User: How can a small protein grip a site that combines greasy side chains with backbone groups needing hydrogen bonds? The target is a universal stress protein from Spirulina, and the design is a 71-residue minibinder.

Target: MDKTPDQAIPFAEPKAITRILVAVDPRNTNPQVFAQALHLAQLHQSELHICHCLHDLLPPASGAFAGGSLGMYGGSFSPELFEQSQSLIQQEWERVNLWLQQFIDQAQSQGVKATAHHGEGDPGFYICKAAQDWHADLVVVGRRGRSGISEMLMGSVSNHVVHHAPCAVFVVQ

Starting binder: GIYTIVYHFRDEDNDYIPGTEKEMEPVETDSLKELFKAYNEAAEEGKKALEEYMKEHGVKNVKLQVNIFSH

Predicted complex (target, then binder):
Amino acid sequence: MDKTPDQAIPFAEPKAITRILVAVDPRNTNPQVFAQALHLAQLHQSELHICHCLHDLLPPASGAFAGGSLGMYGGSFSPELFEQSQSLIQQEWERVNLWLQQFIDQAQSQGVKATAHHGEGDPGFYICKAAQDWHADLVVVGRRGRSGISEMLMGSVSNHVVHHAPCAVFVVQ
Amino acid sequence: GIYTIVYHFRDEDNDYIPGTEKEMEPVETDSLKELFKAYNEAAEEGKKALEEYMKEHGVKNVKLQVNIFSH
Repeated sequence: MDKTPDQAIPFAEPKAITRILVAVDPRNTNPQVFAQALHLAQLHQSELHICHCLHDLLPPASGAFAGGSLGMYGGSFSPELFEQSQSLIQQEWERVNLWLQQFIDQAQSQGVKATAHHGEGDPGFYICKAAQDWHADLVVVGRRGRSGISEMLMGSVSNHVVHHAPCAVFVVQ
Repeated sequence: GIYTIVYHFRDEDNDYIPGTEKEMEPVETDSLKELFKAYNEAAEEGKKALEEYMKEHGVKNVKLQVNIFSH
């Protein structure tokens, strides 16, 4: 009996998708963005990184300077107004942290290792930088402002990510 | 669902190179596994197209970007 072991024919290997970054936004109500990112992480046994950009959380710096109307000079500094703006910022950070923890808990309940991060600034730039710094293999984002036009229209955030992310992008409808 | 897979090229500064975008035939599937099999096929085609592009234009360090859009 002279059978030899079968030789495997080389094929192109599937792309490794081991680090998935998903951008979530409570103002965009598409639950499929996170759901599909999570499903992909299960399928590929990937680590999931969940991020959010706090675009509208900038304190009104002018709110800390009451009485200023002279153009050349600001108003007087108001410690009370400054403290109110800082307290609002802190409350929003805590709320975002609690909200992001829900995604982590959901991923963990499905056996997916997950971390989360949030930052401030322009969402498109933030997402691309987060993907670069975390070495993501795939970025998952939602589409915004789209309807039954034959063109593939996207919001400014997803359009920026598609054109600047350092890795593949999955845009979820 | 219905998905479109698109690839394009970027220079070494990660900037999009105009005119290099290619849209693959739409994929209709209910399986993310099938979708990402199609993604891998598009990536293989894109790699070949990238090699041809670099040879034709005498450039190096051009990168392939492959994106997936759901509808």

Reply: It has to cover nonpolar surface while giving buried polar groups a partner. Here the binder's third strand pairs with a target strand, and its helix lies alongside. All structures are computed, and each mutation's effect is inferred from a prediction of the interface, with nothing measured. Each round is compared with the baseline, the best design so far.

User: Which way does affinity shift with phenylalanine in place of Tyr3 and valine in place of Tyr16?

Reply: Downward, by prediction. In the baseline, Tyr3 rests against target Phe170 and Tyr16 against target His163. The variant has no reliable pose, and the lost hydroxyl at position 3 cannot be separated from the lost ring at 16.

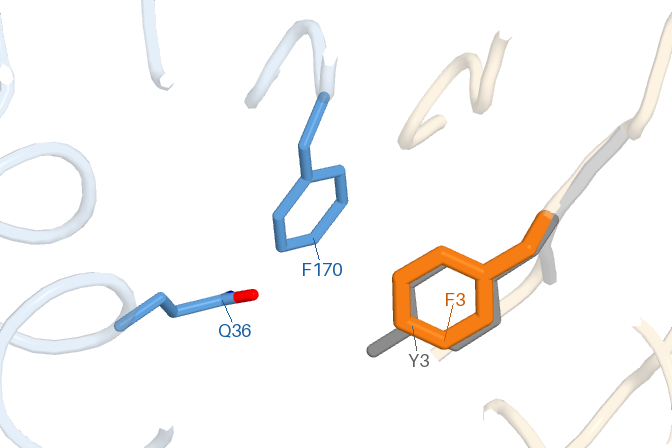
Phenylalanine (orange) in place of Tyr3 (gray), overlaid on the baseline pose, with target Gln36 and Phe170 (blue). Each close-up shows one of several predicted models, with close polar atoms joined by dashes; the text follows the consensus of the predictions, so the two can differ.

User: How is binding affected by valine in place of Phe36?

Reply: Very negatively, in the prediction. Phe36 reaches from the binder's helix to target Ile17, Leu40 and Leu138. Valine is also nonpolar but probably too short to span that patch, and no convincing complex emerges.

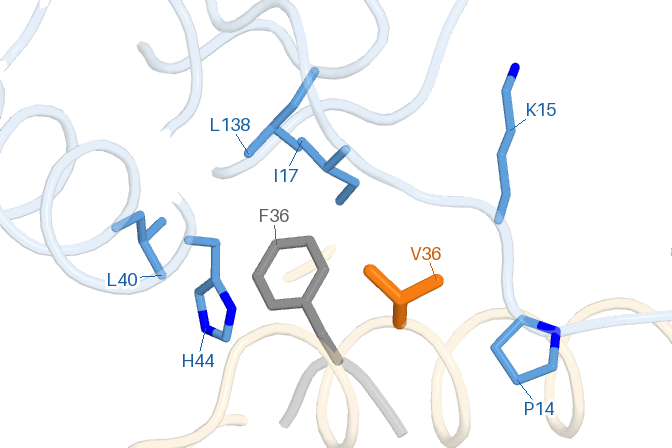
Valine in place of Phe36, with target Ile17, Leu40 and Leu138.

User: Would glutamate in place of Phe36, with tyrosine in place of Phe69, make a stronger or weaker candidate?

Reply: Much weaker, as modelled, with no dependable pose. Both original rings meet nonpolar surface, Phe69 at target Met154, Val162 and Val171. Burying either a charge or a hydroxyl could be costly, but neither mutation is isolated.

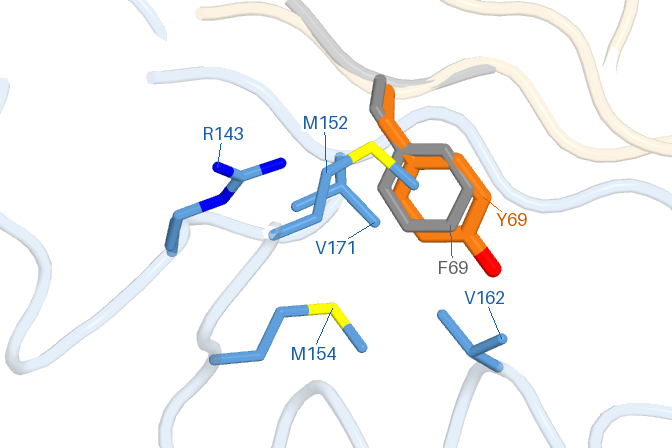
Tyrosine in place of Phe69, overlaid on the baseline pose, with target Met154, Val162 and Val171.

User: Any binding penalty or bonus from glutamine in place of His71?

Reply: A predicted penalty. The binder's last residue only grazes target Arg143 and Gln173, and glutamine still brushes Gln173. Such faint contacts hardly explain the drop.

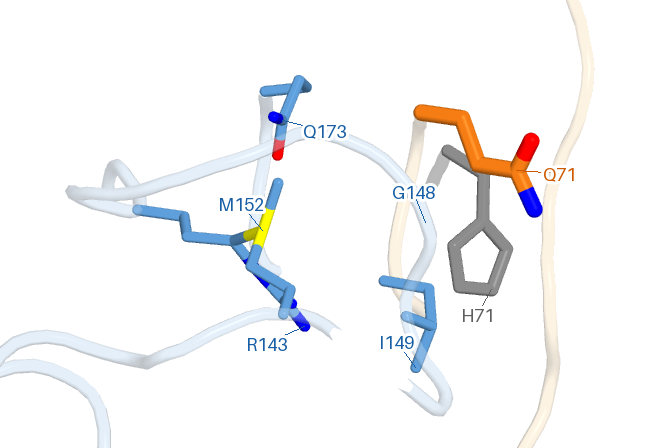
Glutamine in place of His71, with target Arg143 and Gln173.

User: Can a variant with isoleucine in place of Val6 out-bind the baseline?

Reply: No, it is predicted to roughly tie. Neither residue keeps a contact with the target from this first-strand position, so the extra carbon seems to add little. The starting design remains the baseline.

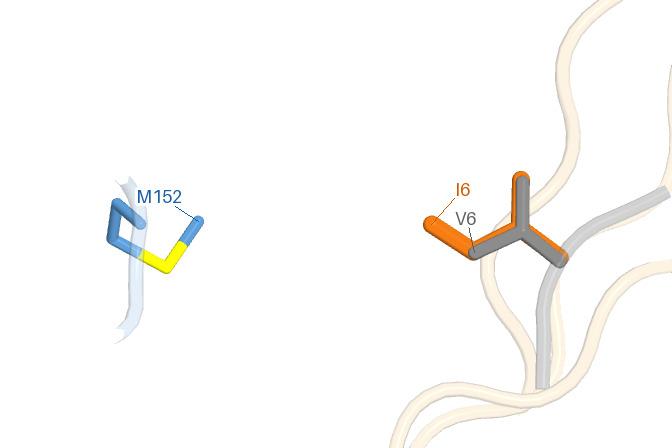
Isoleucine in place of Val6, with target Met152.

User: Does the binder lose or gain affinity with arginine in place of Phe69?

Reply: It loses a great deal of predicted affinity, and its placement becomes uncertain. Target Met154, Val162 and Val171 suit the third strand's phenyl ring, but presumably cannot repay the cost of stripping water from a charged group.

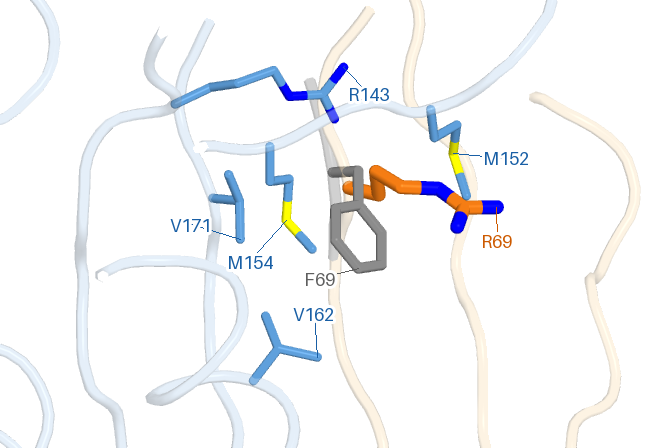
Arginine in place of Phe69, overlaid on the baseline pose, with target Met154, Val162 and Val171.

User: In which direction does tryptophan in place of Arg10 move affinity?

Reply: Sharply downward, as computed. From the first strand, Arg10 hydrogen-bonds to the backbone of target Val162, His163 and Ala165, and leans on His163 and His164. Tryptophan's rigid ring has a single donor and probably cannot reproduce that network. No trustworthy pose results.

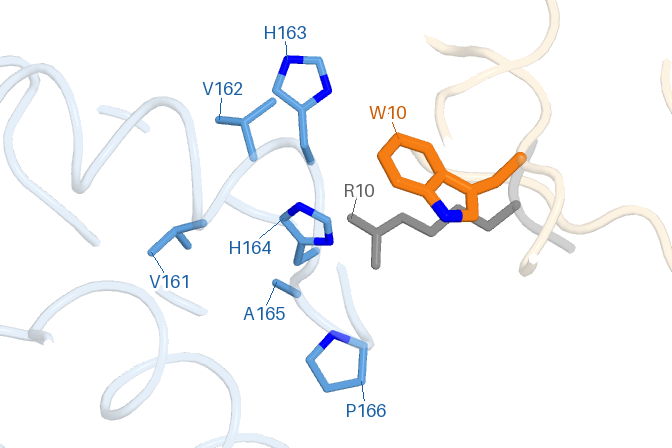
Tryptophan in place of Arg10, with target Val162, His163, His164 and Ala165.

User: How does binding respond to serine in place of Arg10 together with arginine in place of Phe69?

Reply: Negatively, by prediction, with no settled pose. Serine is likely too short for Arg10's hydrogen bonds, and position 69 again loses its nonpolar ring. The drop is smaller than with Arg69 alone, which the contacts do not explain.

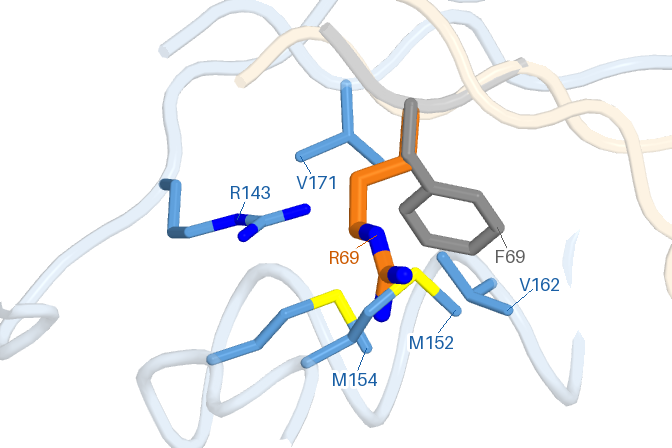
Arginine in place of Phe69 in the double variant, overlaid on the baseline pose, with target Met154, Val162 and Val171.

User: Is the candidate stronger or weaker with isoleucine in place of Met54?

Reply: Stronger, the prediction suggests, and it becomes the baseline. Neither side chain at this helix position steadily touches the target, although binder Leu32 gains a contact with target Gln36. The effect may be indirect, perhaps through how the helix sits.

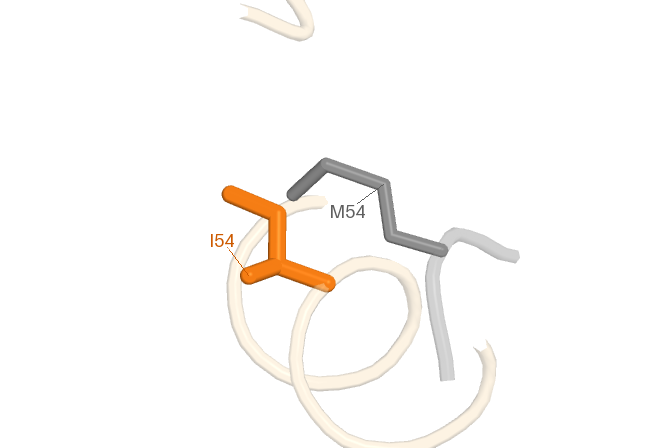
Isoleucine in place of Met54, with no target residue near enough to draw.

User: Any penalty or bonus from leucine in place of Tyr39 and glutamate in place of Gln65?

Reply: A large computed penalty. Tyr39 lies against target Ala168, and Gln65 hydrogen-bonds to the backbone of target Cys167. The variant cannot be placed with confidence. Leucine has less reach and glutamate lacks the amide donor, so either could be responsible.

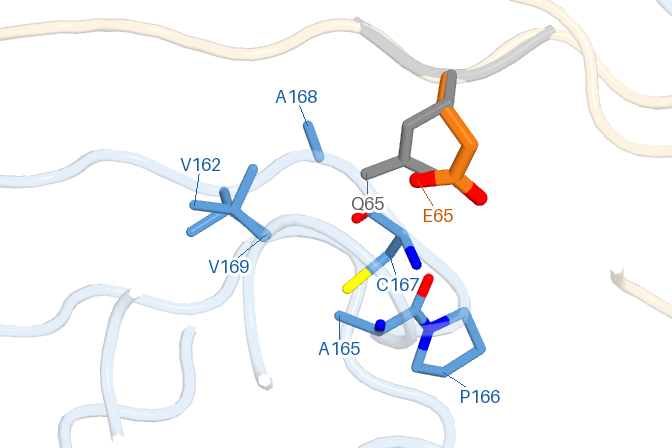
Glutamate in place of Gln65, overlaid on the baseline pose, with target Cys167 and Ala168.

User: Can the binder outdo the baseline with glutamine in place of Phe36?

Reply: No, its predicted binding falls short. Phe36 now contacts target Ile17, Leu40, His44, Leu138 and Phe170. With glutamine, the binder adopts another pose, where the new residue meets target Leu58. A polar amide seems poorly suited to the original, mostly greasy pocket.

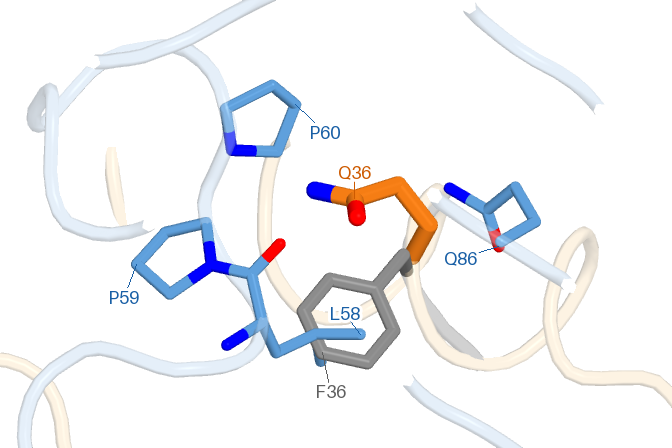
Glutamine in place of Phe36, with the old binder overlaid on the new pose beside target Leu58, Pro59 and Pro60.

User: Is affinity lost or gained with glutamate in place of Lys33 and isoleucine in place of Val66?

Reply: A large gain is predicted, and both mutations join the baseline. Lys33 rests on target Leu43, which Glu33 only skims. Val66 lightly touches target Ala168 and Val169, whereas Ile66 forms a backbone-to-backbone hydrogen bond with Val169, and binder Asn67 loses its bond to that residue. Better strand pairing is plausible, but the charge reversal may also matter, so neither earns sole credit.

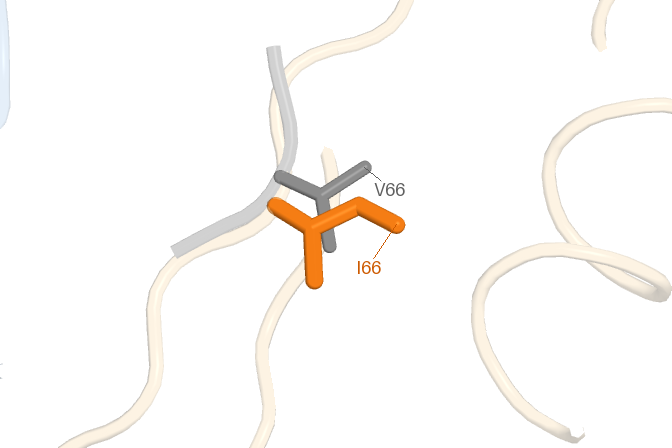
Isoleucine in place of Val66, with no target residue near enough to draw.

User: Which way does methionine in place of Lys47 shift affinity?

Reply: Upward, as modelled, and the mutation is kept. Lys47, on the helix, forms a salt bridge with target Glu13, while methionine nestles against target Ala12 and Pro14. Binder Arg10 also stops leaning on target His163 and His164. Covering nonpolar surface may be worth more here than an ion pair competing with water.

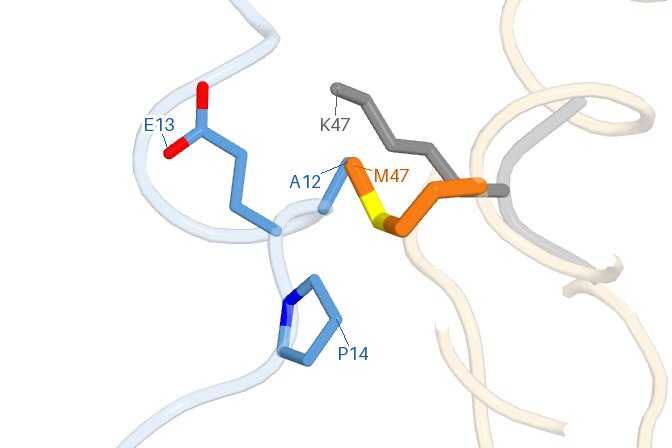
Methionine in place of Lys47, with target Ala12, Glu13 and Pro14.

User: What does valine in place of Leu32 do to binding?

Reply: It is expected to weaken it greatly. Leu32 fits among target Gln36, His39, Leu40 and Phe170, and the variant finds no reliable position. Valine is shorter and less favorable in a helix, and either property could contribute.

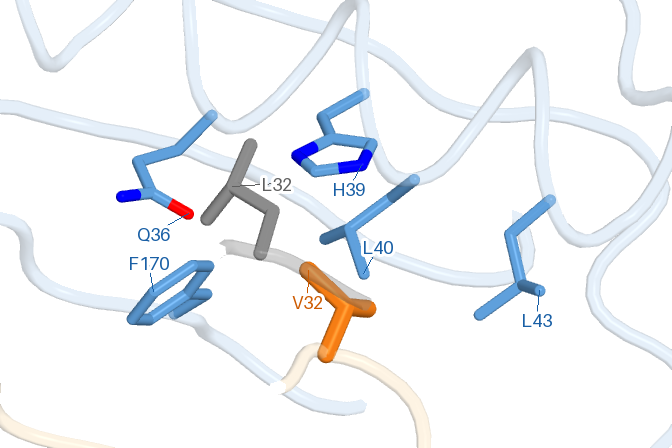
Valine in place of Leu32, with target Gln36, His39, Leu40 and Phe170.

User: Would tyrosine in place of Gln65 give a stronger or weaker candidate?

Reply: Far weaker, by prediction. The hydrogen bond to the backbone of target Cys167 disappears, and the binder sits differently, with Tyr65 against target Asp122. The bulky ring probably cannot stand in for the amide.

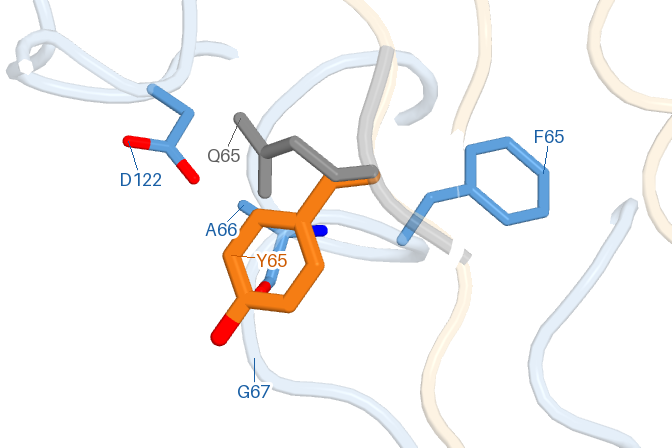
Tyrosine in place of Gln65, with the old binder overlaid on the new pose beside target Phe65 and Asp122.

User: Which design is best overall, and what does this target want?

Reply: The best carries glutamate in place of Lys33, methionine in place of Lys47, isoleucine in place of Met54 and isoleucine in place of Val66. Its predicted binding is far better than the starting design's, and its interface is modelled with confidence.

Final binder: GIYTIVYHFRDEDNDYIPGTEKEMEPVETDSLEELFKAYNEAAEEGMKALEEYIKEHGVKNVKLQINIFSH

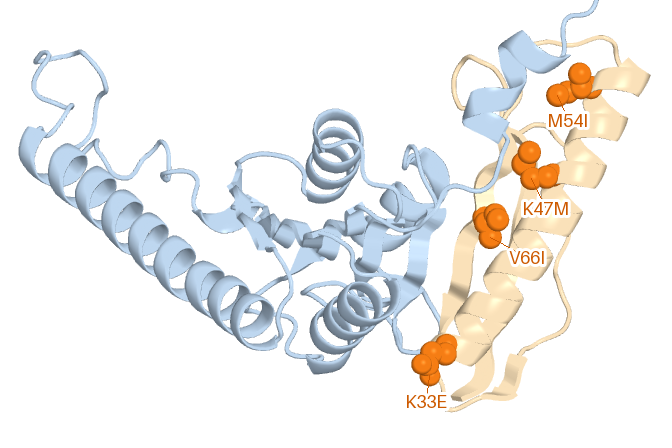
The final complex, with the target pale blue, the binder pale orange and the mutated side chains as orange spheres.

The predictions favor a paired strand flanked by nonpolar side chains. Binder Ile66, Ile68 and Ser70 pair their backbone with target Val169 and Val171, while Phe69 covers target Met154, Val162 and Val171. On the binder's helix, they favor leucine's reach at 32, a large nonpolar ring at 36, and methionine at 47 beside target Ala12 and Pro14. Binder Arg10 and Gln65 supply hydrogen bonds to the target's backbone, so long side chains with donors seem to suit both positions.

Glu33 and Ile66 are supported only as a pair, and Ile54 helps without steady target contact. Binder Tyr3, Tyr16 and Tyr39 seem prudent to retain, though none is changed alone, and histidine is preferred to glutamine at 71. The predictions disfavor shrinking 32 or 36, making 36 polar or 69 charged, and putting bulky rings at 10 or 65.